# Variants of a minibinder against a bacterial HPt domain-containing protein

The target was an HPt domain-containing protein from bacteria.

Target sequence: MNLLDELRELGVSVDEGVKRLGGNTAIYKKMLCSSFVKMMKGYVVEPDFDNENYQDVIEKAHAIKGAAGNLSVTPLYEAYGEVVNLLRNGQPEQAREVLIKAIPVQEQIMGVLEKYTEKK

Starting binder sequence: EEPFDKDVVEFIFKGFEPDASADRKAGNLAYDLQQEIIKRYGGQYTAELYEYFDEDGLFVAKVVVRRRPSQ

The predicted pose of the binder on its target:
């Protein structure tokens, strides 16, 4: 099973992402495996954030939401969008729950992308 | 085979809210795309990056890819 099929199984909106890039699957794969992976490694959001001091978490989650949305990584776009909304509404415990639930699919998506990168 | 489905293609990366962090990430993605297209297809296509705010005040980073004229 190839990279894009694995990502589709994880809920990534691959067809939308490829269409946004003019039908160029090679470019879409490169953007995911290079640009998106680099961004995610630079903007780590951990669920153990401080309930009373989380502005940095909002900024990081918003950056992840933006990158995921632009590359059609739908599960992360939705999860981090909800995290941002909950934190801005003063609901850090509910935001933590959303983040914890998203970590397994995030780890699966990142694992697939990094596996493809290392294989090359 | 053709790397794109049109002679002129626009790739739009947006900030999702008025937020400088999201704007910076949209710009970074657009730049990375521009550079990759130039690297892979610069002999056949140009790739120009434009950054602006739309009518709703949202940041836009747009890459316009154009097929070069035949000689």
């Amino acid at each position: 099973m190839n990279l894009l099929d694995e990502l589709r199984e994880l809920g990534v909106s691959v067809d939308e992402g490829v269409k946004r890039l003019g039908g160029n699957t090679a470019i879409y794969k490169k953007m995911l495996c290079s640009s998106f992976v680099k961004m995610m490694k630079g903007y780590v959001v951990e669920p153990d954030f401080d309930n009373e001091n989380y502005q940095d978490v909002i900024e990081k989650a918003h950056a992840i939401k933006g990158a995921a949305g632009n590359l059609s990584v739908t599960p992360l776009y939705e999860a981090y969008g909800e995290v941002v909304n909950l934190l801005r509404n003063g609901q850090p415990e509910q935001a933590r729950e959303v983040l914890i639930k998203a970590i397994p699919v995030q780890e699966q998506i990142m694992g697939v992308l990094e596996k493809y990168t290392e294989k090359k | 085979e053709e790397p794109f489905d049109k002679d002129v293609v626009e790739f739009i990366f947006k900030g999702f809210e008025p937020d400088a962090s999201a704007d910076r990430k949209a710009g970074n993605l657009a730049y990375d795309l521009q550079q990759e297209i130039i690297k892979r297809y610069g002999g056949q296509y140009t790739a120009e990056l434009y950054e602006y705010f739309d009518e709703d005040g949202l940041f836009v980073a747009k890459v316009v890819v154009r097929r070069r004229p035949s000689q």

All structures and binding outcomes were predicted by computer rather than measured.

## 1. Asp5Gln

Asp5Gln, in the binder's N-terminal loop, left predicted affinity about the same. Asp5 had rested against target Gly22 and shared a backbone-to-backbone hydrogen bond with it. Gln5 held no stable contact, and binder Phe4 also lost its packing against target Asn24. These contacts appeared dispensable, and the starting design remained the parent.

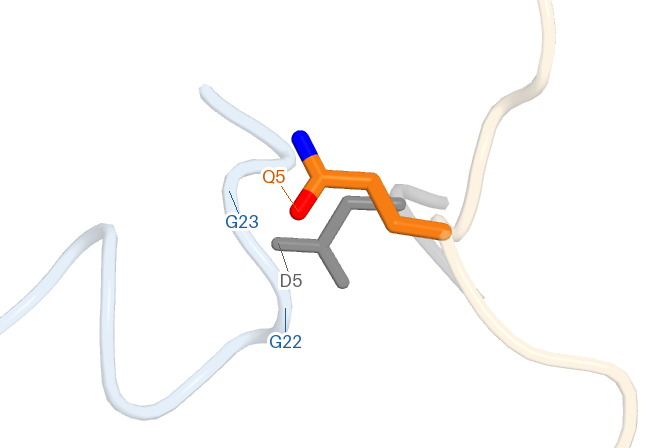
Asp5Gln with target Gly22 and Gly23, showing the old side chain in gray, the new one in orange and target residues in blue. Throughout, dashed lines are the polar contacts of just the one model drawn; the text follows the consensus of the predictions, so the two can differ.

## 2. Pro3Leu

Pro3Leu, in the same loop, came out level with the parent in the prediction. The backbone of Pro3 had hydrogen-bonded to target Asn24, whereas Leu3 only grazed target Asn24 and Ile27. Binder Asp5 let go of target Gly22, and binder Glu36 of target Ile27. The larger side chain found no firm seat and was not kept.

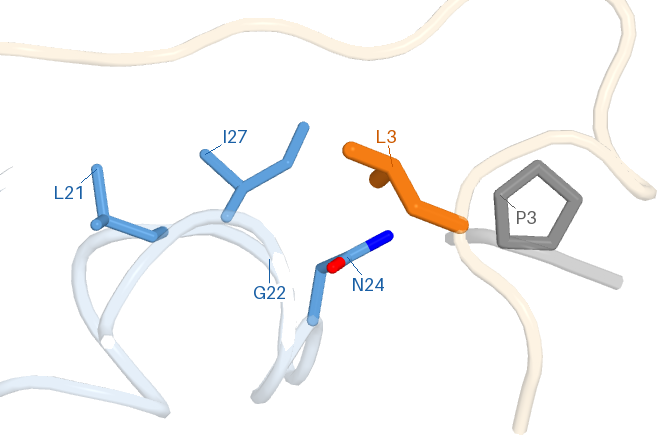
Pro3Leu with target Leu21, Gly22, Asn24 and Ile27.

## 3. Phe11Ile

With Phe11Ile, in the binder's first strand, predicted affinity was much higher. Phe11 had lain against target Arg20 and Leu21, and Ile11 kept only Leu21. Its neighbors gained, however: binder Val9 reached target Gly22, and binder Phe13 reached target Leu21 and Leu71. The smaller, beta-branched side chain suits a strand and may have let this one settle against the hydrophobic surface. This variant became the parent.

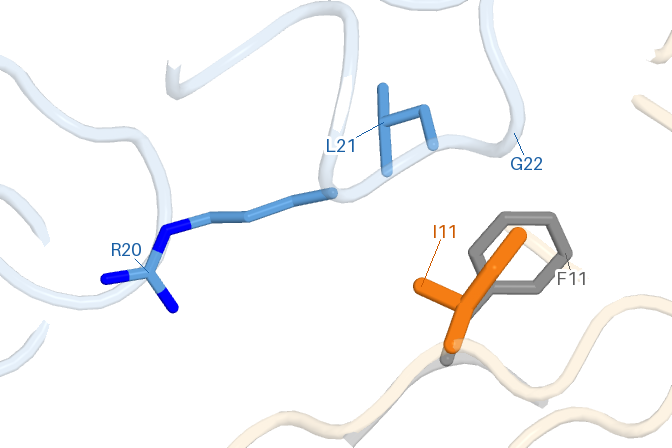
Phe11Ile with target Arg20, Leu21 and Gly22.

## 4. Ile12Leu

Ile12Leu, next along the strand, made no appreciable difference to predicted binding. Ile12 had only brushed target Arg20, and Leu12 did the same with target Asn70. Neither isomer seemed to contribute much to the interface, and the parent kept Ile12.

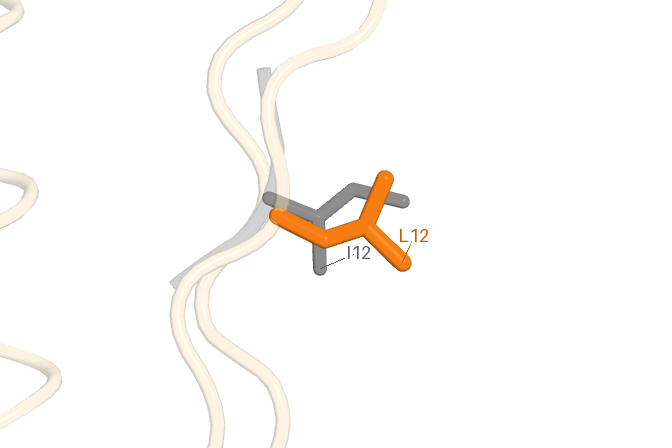
Ile12Leu, with no target residue near enough to be drawn.

## 5. Glu17His

The Glu17His variant, altered in the loop after the first strand, was about as likely to bind as the parent, by the model. Glu17 had formed a salt bridge with target Arg88 and a hydrogen bond with target His62. His17 retained the packing against His62 and hydrogen-bonded to Arg88, which may have offset the lost charge pair. Glu17 stayed.

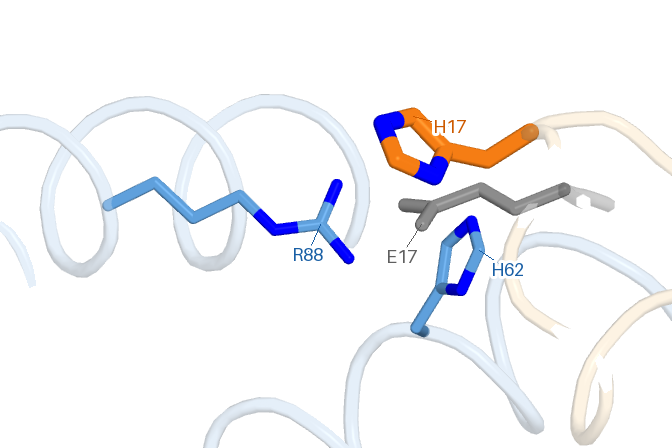
Glu17His with target His62 and Arg88.

## 6. Pro3His

Pro3His, in the N-terminal loop, finished roughly even in the prediction. The backbone hydrogen bond to target Asn24 gave way to glancing contact with target Gly22, Gly23 and Asn24. Binder Glu1 gained backbone hydrogen bonds with target Thr25 and Ala26, while binder Leu33 lost target Leu21. Gains and losses may have balanced, and the parent was unchanged.

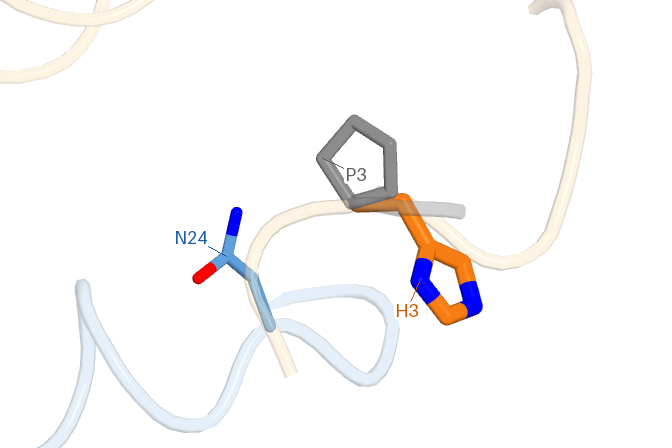
Pro3His with target Asn24.

## 7. Phe4Val

Phe4Val, also in the N-terminal loop, gave a far poorer predicted binder. The Phe4 ring had covered target Gly22 and Asn24, but Val4 scarcely reached Gly22. Binder Pro3 and Asp5 lost their backbone hydrogen bonds to that target loop, suggesting that the ring had held the whole segment in place. A salt bridge gained between binder Asp19 and target Arg88 did not compensate, and the mutation was dropped.

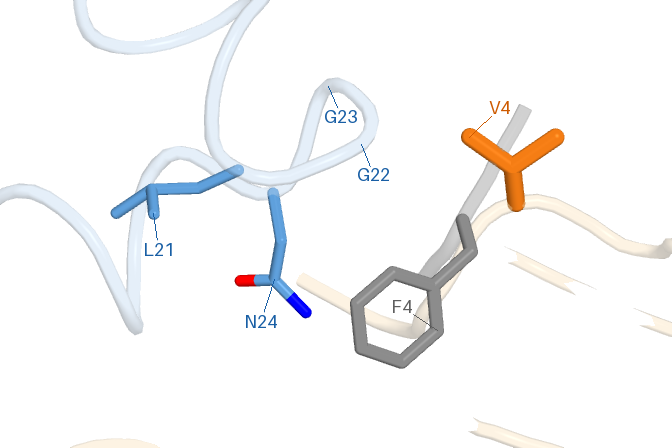
Phe4Val with target Leu21, Gly22, Gly23 and Asn24.

## 8. Pro3Ala

Predicted affinity held steady with Pro3Ala. Alanine preserved the loop's backbone hydrogen bond to target Asn24, so that bond did not require the proline ring. Together with the leucine and histidine variants, this suggested that the side chain here mattered little. Pro3 was retained.

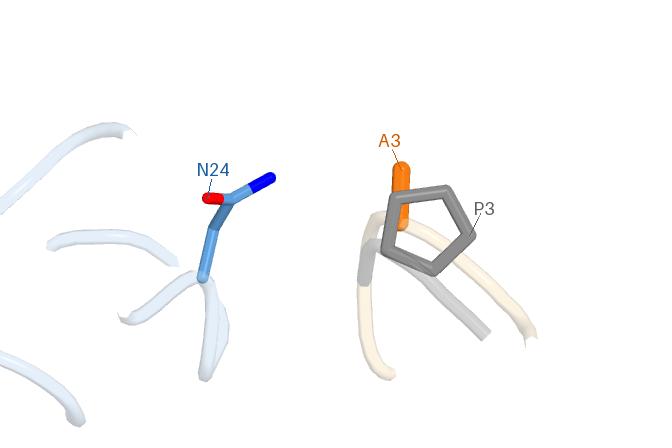
Pro3Ala with target Asn24.

## 9. Phe13Ser

Phe13Ser, in the first strand, came out far behind in the prediction. Phe13 had nestled among target Leu21, Asn70 and Leu71. The serine variant could not be placed reliably on the target, so its contacts were unknown. A small polar side chain probably could not fill this largely hydrophobic patch, and the parent kept Phe13.

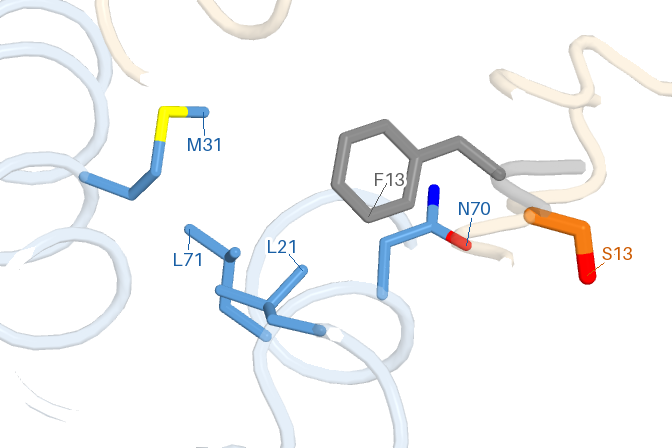
Phe13Ser laid onto the parent's pose, with target Leu21, Met31, Asn70 and Leu71.

## 10. Phe16Asp

Phe16Asp, in the loop following the strand, produced a better predicted binder. In the parent, Phe16 had leaned only on target Gly66. Asp16 instead made a hydrogen bond with target His62 and a salt bridge with target Lys65. A carboxylate apparently suited this basic, polar surface better than an aromatic ring did. The mutation joined Phe11Ile in the new parent.

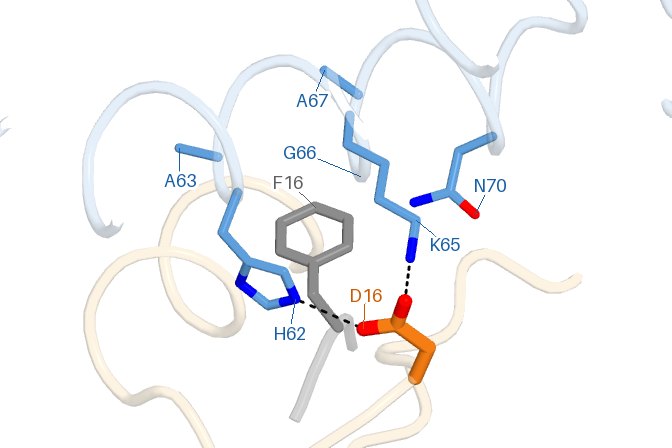
Phe16Asp with nearby target residues, including His62, Lys65 and Gly66.

## 11. Ser21Glu

Ser21Glu, early in the binder's first helix, neither raised nor lowered predicted affinity noticeably. Ser21 had made only faint contact with target Tyr43, while Glu21 packed against it and formed a hydrogen bond. The cost of ordering and partly desolvating a flexible, charged side chain may have cancelled the gain. The mutation was not carried forward.

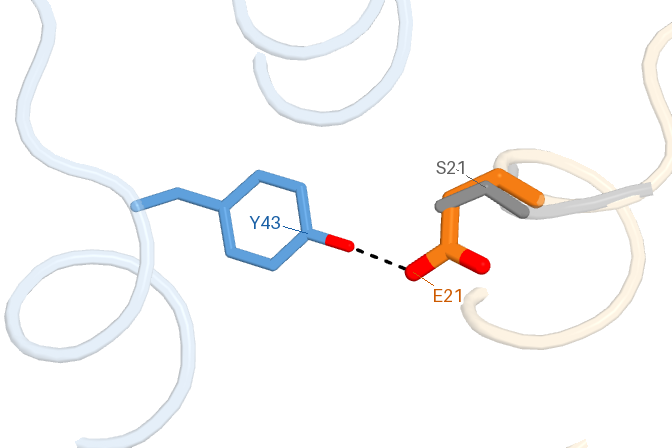
Ser21Glu with target Tyr43.

## 12. Leu29Phe

Leu29Phe, in the middle of that helix, was on a par with the parent in the prediction. Leu29 had contacted target Met31, Ser35 and Ala67, and the ring added target Phe36, Met39 and Leu71. Binder Phe13 and Leu33 both lost target Leu21, however, so the extra bulk seemed to redistribute packing without improving it. Leu29 stayed.

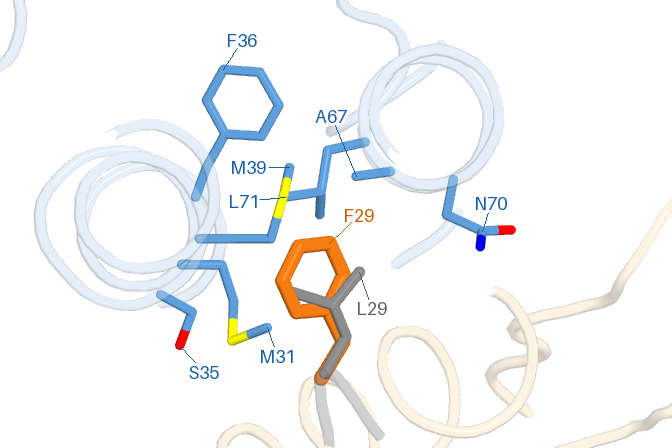
Leu29Phe with surrounding target residues, including Met31, Ser35, Phe36, Met39, Ala67 and Leu71.

## 13. Ile11Val

Ile11Val, in the first strand, gave a comparable predicted binder. Valine still sat against target Leu21. Binder Ile12 gained a backbone hydrogen bond to target Arg20, while binder Phe13 lost target Leu21. The result fitted a preference for a compact, beta-branched residue over the original phenylalanine. The parent kept Ile11.

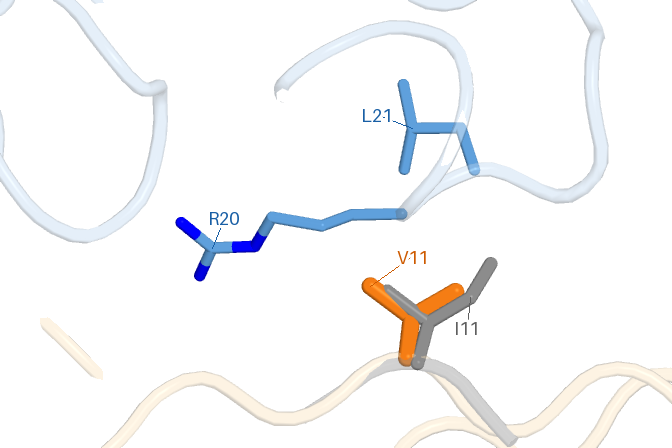
Ile11Val with target Arg20 and Leu21.

## 14. Phe4Lys

Phe4Lys, in the N-terminal loop, made the design less likely to bind, by the model. Lys4 found no lasting contact to replace the ring's packing against target Gly22 and Asn24. As with valine, binder Pro3 and Asp5 lost their hold on the target loop. Neither a short branched side chain nor a long charged one seemed able to replace the flat ring, and Phe4 stayed.

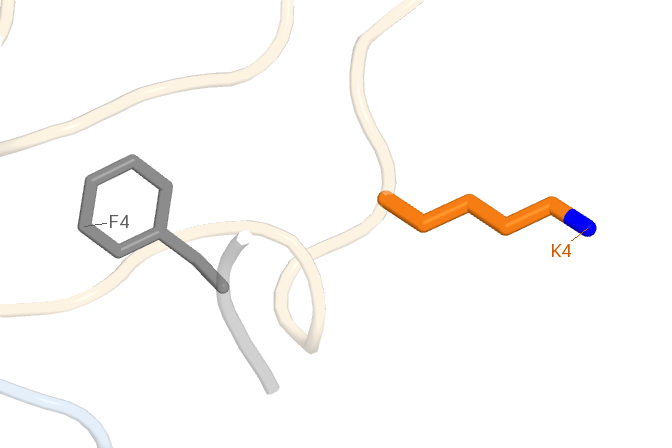
Phe4Lys, with the parent laid onto the variant's pose and no target residue near enough to be drawn.

## 15. Ala26Leu

Ala26Leu, in the first helix, came out ahead in the prediction. Ala26 had just skimmed target Asn70, and Leu26 made similarly light contact with target Gly66, Ala67 and Asn70, which hardly explained the gain. Elsewhere, binder Ala22 now packed against target Ala63, and binder Ile37 against target Ile27, so the leucine may have adjusted how the helix lay. This variant became the parent.

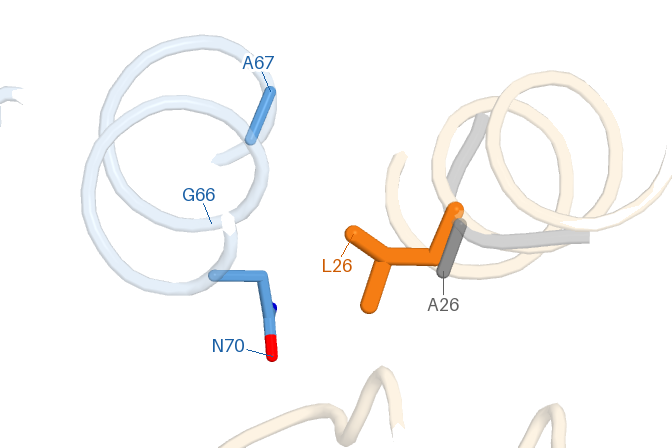
Ala26Leu with target Gly66, Ala67 and Asn70.

## 16. Asp32Ser

Asp32Ser, further along the helix, left predicted binding essentially unchanged. Asp32 had packed against target Ser35 and hydrogen-bonded to it, whereas Ser32 only brushed target Met31 and Ser35. The hydrogen bond was probably worth little more than those both groups could make with water. The parent retained Asp32.

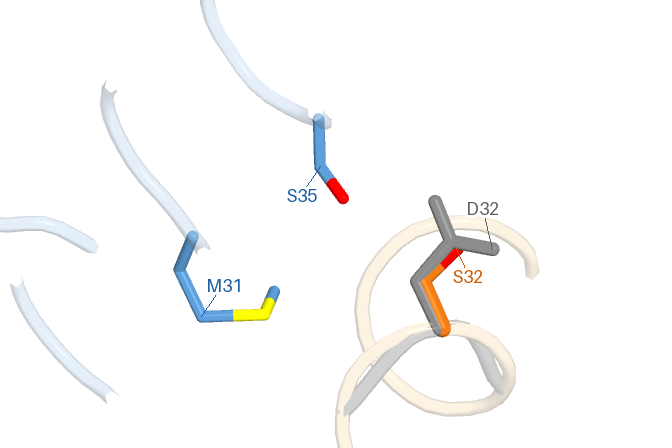
Asp32Ser with target Met31 and Ser35.

## 17. Glu36Asn

With Glu36Asn, a helical turn later, predicted affinity was similar to the parent's. Glu36 had stretched across target Ile27 and Lys30. The shorter Asn36 touched only Lys30, and binder Leu33 regained target Leu21. A negative charge seemed unnecessary here despite the nearby lysine. The mutation was not adopted.

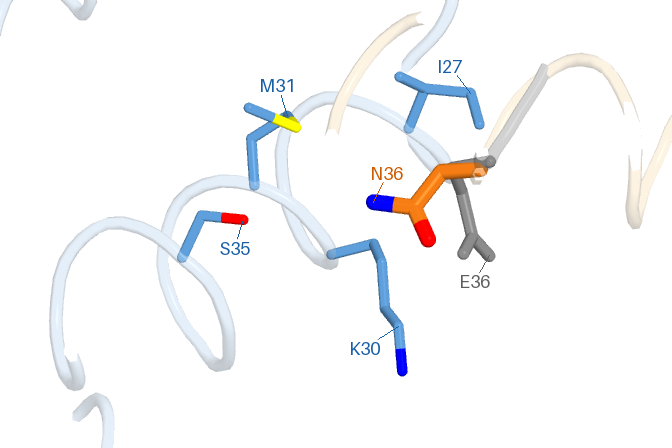
Glu36Asn with target Ile27, Lys30, Met31 and Ser35.

## 18. Glu36Tyr

Glu36Tyr, at the same helix position, roughly tied with the parent in the prediction. Tyr36 kept target Lys30, exchanged target Ile27 for Met31, and hydrogen-bonded to target Ser34 and Ser35. Binder Phe13 lost target Leu21, which may have offset the new bonds. Glu36 remained.

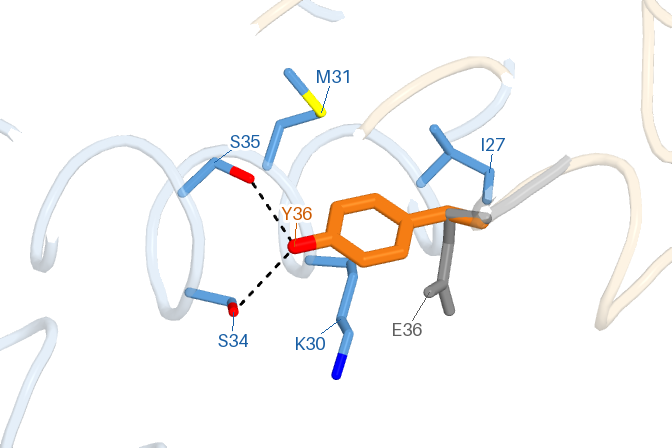
Glu36Tyr with target Ile27, Lys30, Met31, Ser34 and Ser35.

## The best design and what the predictions favored

The best design was variant 15, which carried Phe11Ile, Phe16Asp and Ala26Leu. It was a far better predicted binder than the start, and its interface was modelled with confidence.

Final binder sequence: EEPFDKDVVEIIFKGDEPDASADRKLGNLAYDLQQEIIKRYGGQYTAELYEYFDEDGLFVAKVVVRRRPSQ

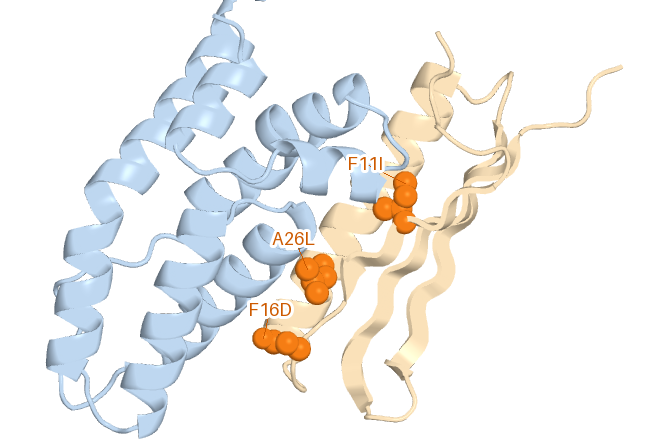
The final complex, with the target in pale blue, the binder in pale orange and the side chains that differ from the start as orange spheres.

The predictions favored aromatic anchors at binder positions 4 and 13: Phe4 against the target loop at Gly22 and Asn24, and Phe13 among target Leu21, Met31, Asn70 and Leu71. At binder position 11, against target Leu21, they preferred a compact hydrophobic residue, isoleucine or valine.

Facing target His62, Lys65 and Arg88, they favored a polar binder loop, with aspartate at position 16 and either glutamate or histidine at 17. In the binder helix, leucine was preferred to alanine at 26, and leucine or phenylalanine served about equally at 29, against target Met31 and Ala67.

Binder positions 3, 5, 12, 21, 32 and 36 tolerated the mutations tried, and extra contacts alone did not ensure higher predicted affinity. The predictions argued against phenylalanine at 11 or 16, and against giving up the rings at 4 and 13 for the small or charged side chains tried there.